The target was a (2Fe-2S) ferredoxin from Myxococcota.

Target sequence: MRRFQILVCDGPSCGITHESDRLVTLLKAGIAADPELKTRCHVAAFNCFGRCSEGPNVFVRPLAPNEKGEDEPREVSGLGFYPGMTEEKVATILERHAGEGTPVAEWVEEY

Starting minibinder sequence: SMKIIFIRVIVISVAKGLSPEEQLKEALRLAKEDGLSKEEGYILYRKLFPDFSEEEILREVSQL

Predicted starting complex, target first:
């Protein structure tokens, strides 16, 4: 069973300008609604992706077997960056990327 | 899929502060848009509205 961490930029600029705390709330609500996601998917703050003008931004990455959902990532790179998040995209990213393990090709970028 | 619709209704409900009536309208709209069968709709509505009676669920499903 694969586990995922969803990193949300929470820097002062991203948090105020793009309301990233609201995005955290929505992601957590979607995760809590699904028993499988609730045990396998974790939301954590991250400061910063360096792309705040394109925000709000998230990065979905797999957790290693010994990683906890609250652990700070050692490296943030690879195919999992989602700039310009909207409330409408939340469910799809949770279902396809975090749930099924398949990045949402239409939106995902290499970071 | 039913799972995406379920999560979407929950997320939108939180985002917009939807009433139960508004949630029902949104769920029906998404179910129709995604082409859910009546069987799929029943499963979805049972999960979204656990306080609804069997009769209420079946009535809503009939609109699919």
């Amino acid at each position: 069973m694969r586990r995922f961490q969803i990193l949300v930029c929470d820097g002062p600029s991203c948090g105020i300008t793009h309301e990233s705390d609201r995005l955290v709330t929505l992601l957590k609500a979607g995760i809590a609604a699904d028993p499988e996601l609730k045990t396998r998917c974790h939301v954590a703050a991250f400061n910063c992706f360096g792309r705040c003008s394109e925000g709000p931004n998230v990065f979905v990455r797999p957790l290693a077997p010994n990683e906890k959902g609250e652990d700070e990532p050692r490296e943030v790179s690879g195919l999992g960056f989602y700039p310009g998040m909207t409330e409408e995209k939340v469910a799809t990213i949770l279902e396809r990327h975090a749930g099924e393990g398949t990045p949402v090709a239409e939106w995902v970028e290499e970071y | 899929s039913m799972k995406i619709i379920f999560i979407r209704v929950i997320v939108i409900s939180v985002a917009k502060g939807l009433s139960p009536e508004e949630q029902l309208k949104e769920a029906l709209r998404l179910a129709k848009e995604d082409g859910l069968s009546k069987e799929e709709g029943y499963i979805l509505y049972r999960k979204l509205f656990p306080d609804f009676s069997e009769e209420e669920i079946l009535r809503e499903v009939s609109q699919l």

Every structure and every effect on binding described here came from computation, not from experiment.

The first mutant had leucine in place of Ile4, a residue in the binder's first helix that rested against target Glu95. With this substitution, the modelled complex seemed more tightly bound. Leu4 kept that contact and also reached target Ala91, so its different branching probably suited this helical surface. The mutant became the parent sequence.

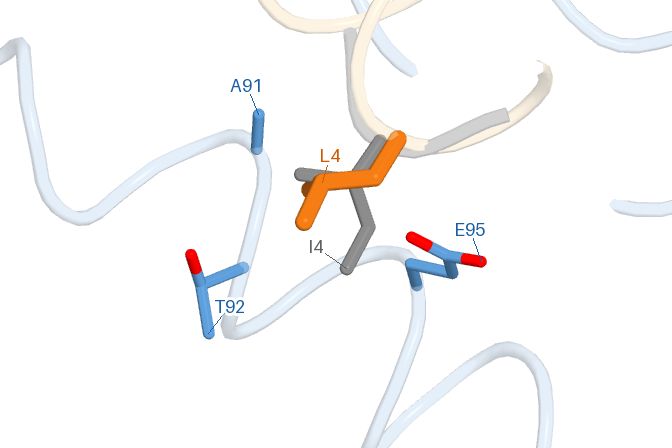
Leucine (orange, new) in place of binder Ile4 (gray, old), with target Ala91, Thr92 and Glu95 in blue. In every panel, a dashed line is a polar contact in that particular model; the text counts only contacts that most of the models share.

Proline was put in place of binder Leu4, which touched target Ala91 and Glu95. The predicted binding call was a large loss. No reliable bound arrangement emerged, possibly because proline, lacking a backbone NH, distorted the start of the helix.

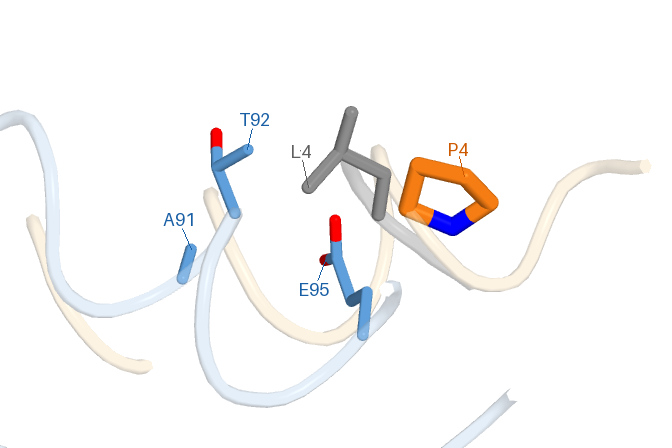
Proline in place of Leu4, with target Ala91, Thr92 and Glu95.

Another mutant carried methionine in place of binder Phe6, which lay against target Ala33. In its presence, predicted binding appeared essentially unaffected. Met6 only grazed Ala33, while binder Ile7 picked up target Gly30, which may have compensated. Phe6 was retained.

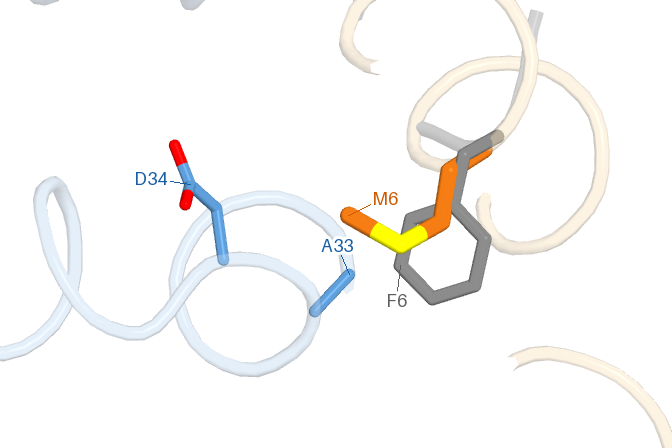
Methionine in place of Phe6, with target Ala33 and Asp34.

Farther along the helix, leucine went in place of binder Val11, which contacted target Leu26 and Val90. When introduced, it impaired computed binding. Leu11 additionally reached target Ala29 and Ala91, but contacts elsewhere disappeared, including a hydrogen bond from binder Arg8 to target Thr92. The larger side chain may have pushed its neighbours away from the target.

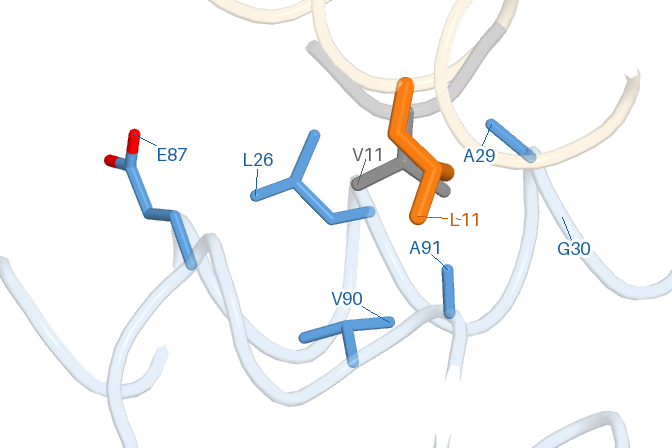
Leucine in place of Val11, with target Leu26, Ala29, Val90 and Ala91.

Lysine was tried in place of binder Leu4, which sat on target Ala91 and Glu95. Once it was in the sequence, expected affinity was far lower. The binder could not be placed with confidence. Despite the nearby glutamate, this position seemed to need nonpolar packing more than a positive charge.

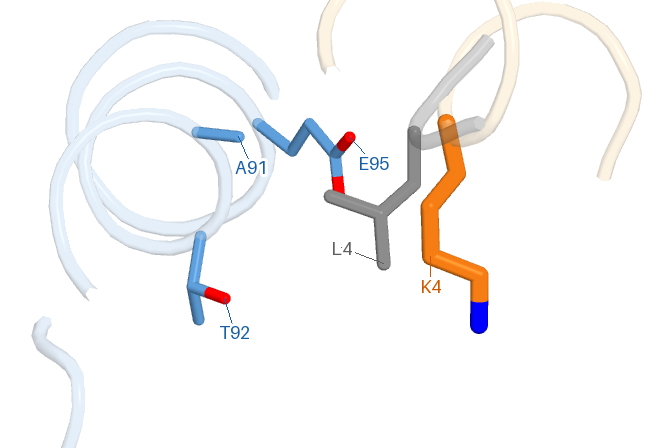
Lysine in place of Leu4, with target Ala91, Thr92 and Glu95.

The next mutant had tyrosine in place of binder Ile7, which touched target Ala91. Versus the parent sequence, it was predicted to be much the stronger binder. Tyr7 nestled among target Gly30, Asp34, Leu37, Ala91, Leu94 and Glu95 and hydrogen-bonded to Asp34. Its ring probably filled the space between the target's helices while its hydroxyl met a polar partner. This substitution was carried forward with Leu4.

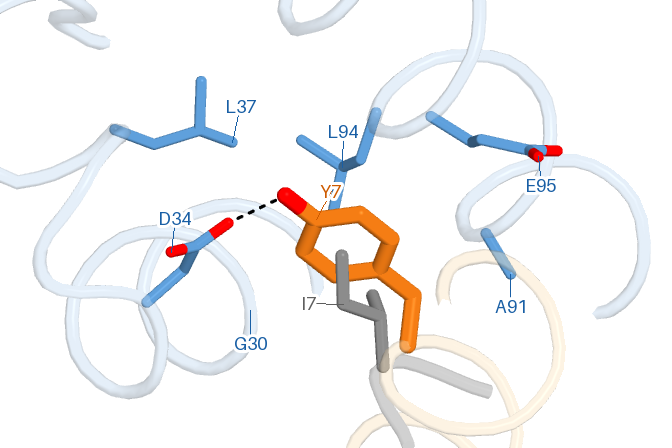
Tyrosine in place of Ile7, with target Gly30, Asp34, Leu37, Ala91, Leu94 and Glu95.

Glutamine went in place of binder Ile10, which covered target Ala29 and Ala33. With this substitution, the modelled complex seemed more loosely bound. Gln10 kept only Ala33, and the salt bridge from binder Lys3 to target Glu36 was lost. A polar amide was probably a poorer match for the alanine methyl groups.

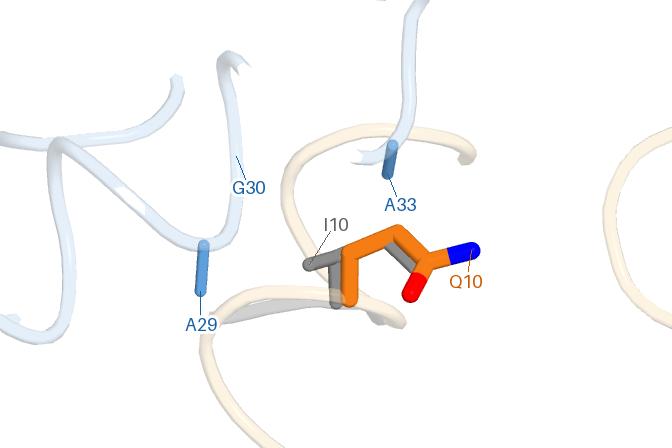
Glutamine in place of Ile10, with target Ala29, Gly30 and Ala33.

Methionine was put in place of binder Val11, which leaned on target Leu26 and Val90. The computed call was a large loss of binding. The binder shifted, and Met11 met target Phe59, Arg61 and Pro73 instead. As with leucine, the original site seemed to have too little room for a longer side chain.

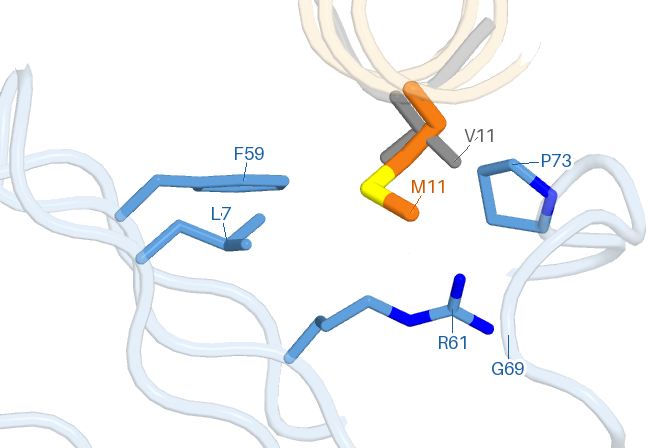
Methionine in place of Val11, with the old binder overlaid on the new pose beside target Phe59, Arg61 and Pro73.

Lysine in place of binder Val11 altered the same contact with target Leu26 and Val90. In its presence, predicted binding appeared greatly diminished. No dependable pose was found, and lysine presumably brought both excess length and a charge to a tight hydrophobic spot.

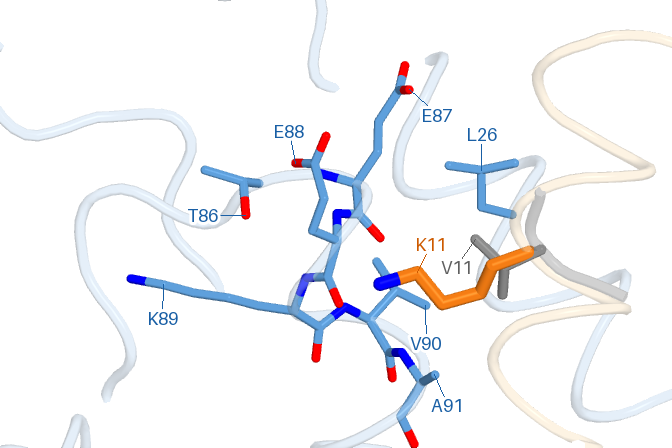
Lysine in place of Val11, overlaid on the parent's pose, with target Leu26, Glu87 and Val90.

Tyrosine was tried in place of binder Phe6, which by then touched target Ala33 and Asp34. When introduced into this binder, it severely impaired modelled binding. Tyr6 stayed on Ala33 and hydrogen-bonded to its backbone, but no longer lay against Asp34. These modest changes did not explain the size of the loss.

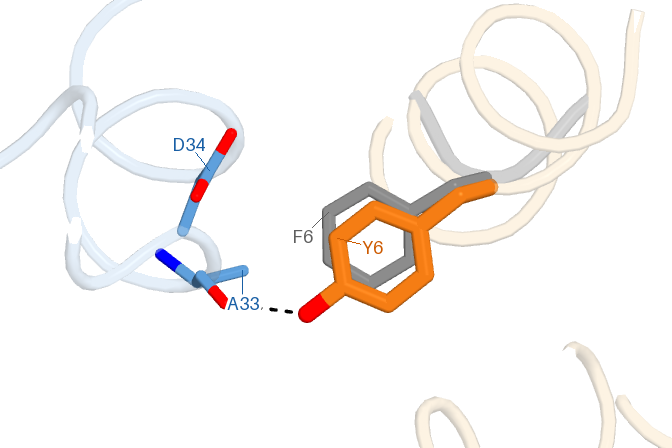
Tyrosine in place of Phe6, with target Ala33 and Asp34.

Another mutant had glutamine in place of binder Tyr7, which bridged the target's helices and hydrogen-bonded to target Asp34. Once the substitution was made, predicted affinity was much lower. The binder's placement became uncertain, suggesting that an amide could not stand in for the ring's broad packing.

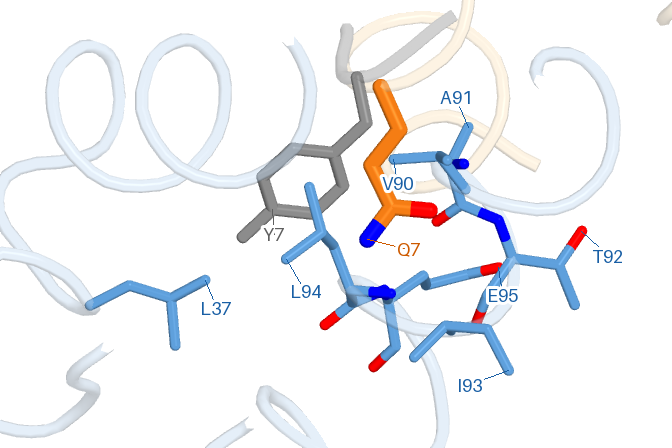
Glutamine in place of Tyr7, overlaid on the parent's pose, with target Leu37, Ala91, Leu94 and Glu95.

Valine went in place of binder Phe6, the neighbour of target Ala33 and Asp34. Compared with the parent sequence, this mutant was expected to be a far weaker binder. It gave no trustworthy complex. Valine may have been too short to reach the target, and its branching also tends to disfavor helices.

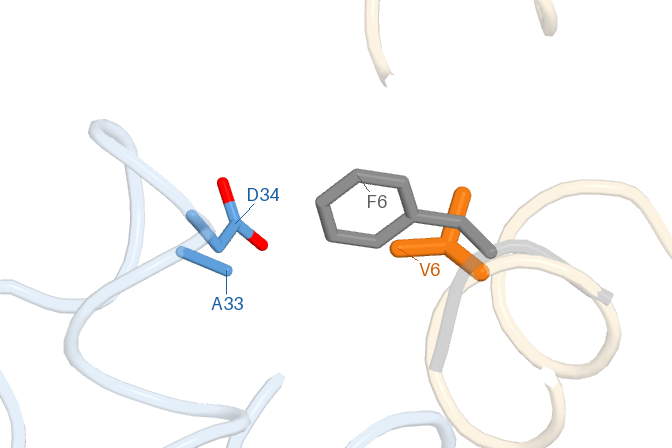
Valine in place of Phe6, overlaid on the parent's pose, with target Ala33 and Asp34.

Asparagine was put in place of binder Tyr7, whose partners included target Asp34, Leu37 and Leu94. With it, the complex was predicted to be much more loosely bound. As with glutamine, no convincing pose emerged, probably because a small polar side chain left the ring's space empty.

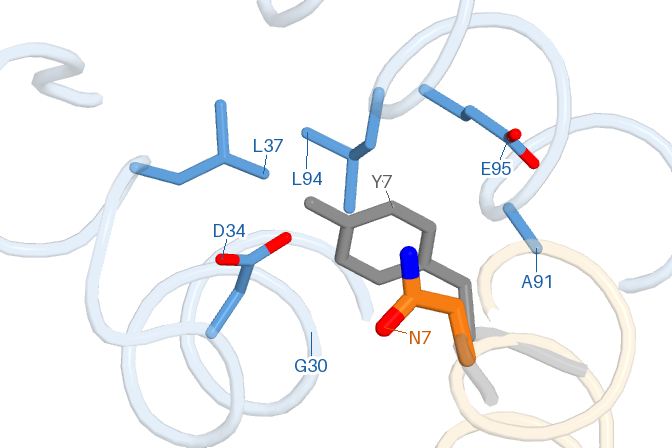
Asparagine in place of Tyr7, with target Asp34, Leu37, Ala91 and Leu94.

Near the start of the helix, methionine went in place of binder Lys3, which formed a salt bridge with target Glu36 and touched target Glu95. The predicted binding call was a gain. Met3 merely brushed target Asp34 and Glu95, while binder Val14 gained target Ala29 and binder Ala15 left target Leu26. These contacts offered no clear explanation, though the salt bridge was apparently dispensable. Met3 joined Leu4 and Tyr7 in the parent sequence.

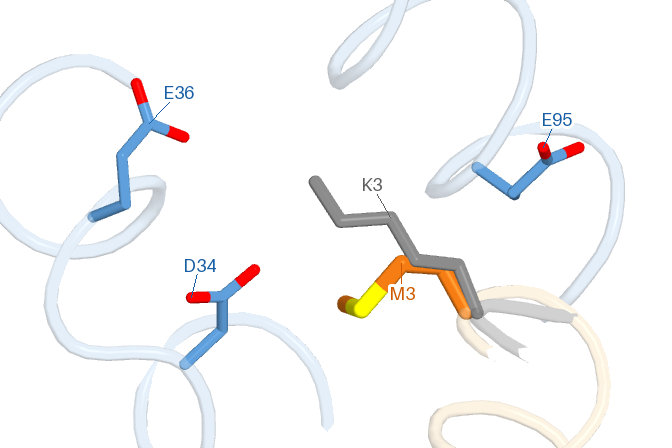
Methionine in place of Lys3, with target Asp34, Glu36 and Glu95.

The next mutant carried glutamate in place of binder Arg8, which rested on target Ala91. In its presence, computed binding appeared about the same. Glu8 also lay against Ala91, so that contact seemed indifferent to charge. Arg8 was kept.

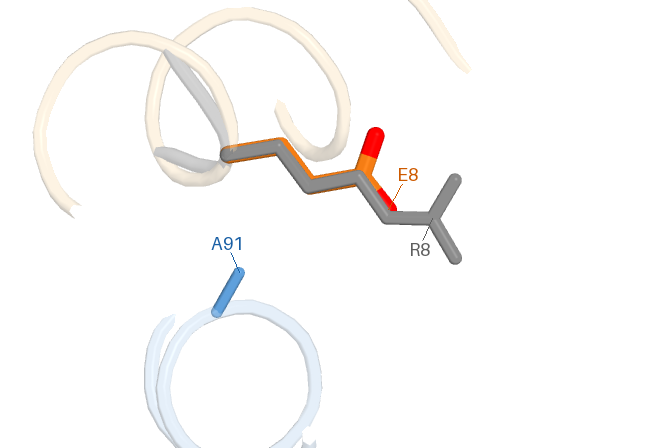
Glutamate in place of Arg8, with target Ala91.

Leucine was tried in place of binder Phe6, which contacted target Ala33 and Asp34. Introducing it impaired predicted binding. Leu6 made only glancing contact with those residues, and binder Val14 lost target Ala29. Leucine probably lacked the reach of the flat ring.

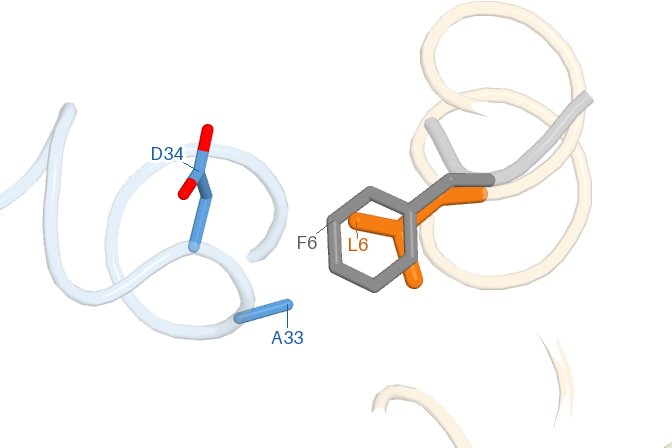
Leucine in place of Phe6, with target Ala33 and Asp34.

Arginine was put in place of binder Tyr7, which lay among target Gly30, Asp34, Leu37, Ala91, Leu94 and Glu95. Once it was in the sequence, expected affinity was far lower. Arg7 formed salt bridges with Asp34 and Glu95 but lost Gly30 and Leu37. Charge pairing apparently could not make up for the ring's packing.

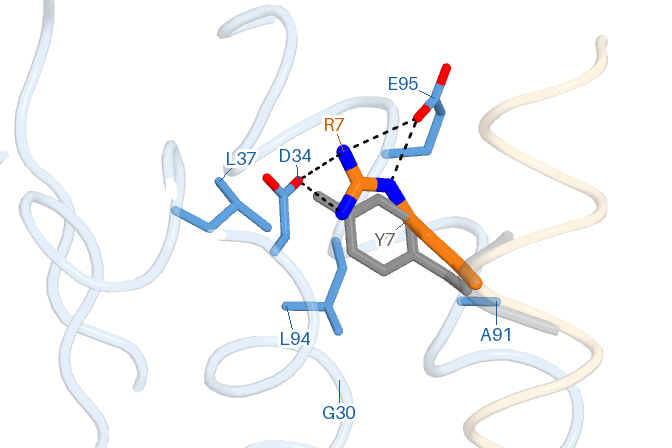
Arginine in place of Tyr7, with target Gly30, Asp34, Leu37 and Glu95.

The best design overall had methionine in place of Lys3, leucine in place of Ile4 and tyrosine in place of Ile7. It was predicted to bind far better than the starting sequence, and its interface was modelled with confidence.

Final sequence: SMMLIFYRVIVISVAKGLSPEEQLKEALRLAKEDGLSKEEGYILYRKLFPDFSEEEILREVSQL

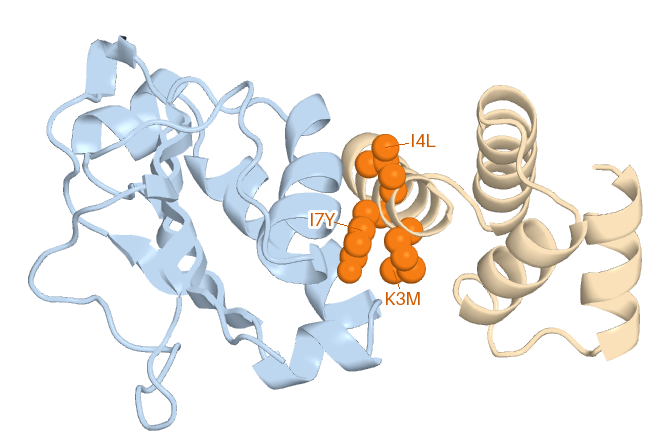
The whole final complex, with the target pale blue, the binder pale orange and the side chains that differ from the start as orange spheres.

The predictions favored a binder helix that laid mostly nonpolar side chains against the target's helices. Binder position 7 gave the largest gain and did best with tyrosine, which combined broad packing with a hydrogen bond to target Asp34. Leucine suited binder position 4, over target Ala91 and Glu95. Compact valine suited position 11, against target Leu26 and Val90, and isoleucine suited position 10, over target Ala29 and Ala33. At binder position 6, phenylalanine was matched only by methionine, which was tried before Tyr7 was present. Position 3 did better with methionine than lysine, and position 8 accepted either charge.

The predictions disfavored proline or lysine at binder position 4, tyrosine, valine or leucine at 6, amides or arginine at 7, glutamine at 10, and longer side chains at 11. Although acidic target residues bordered the site, they favored a close nonpolar fit over salt bridges.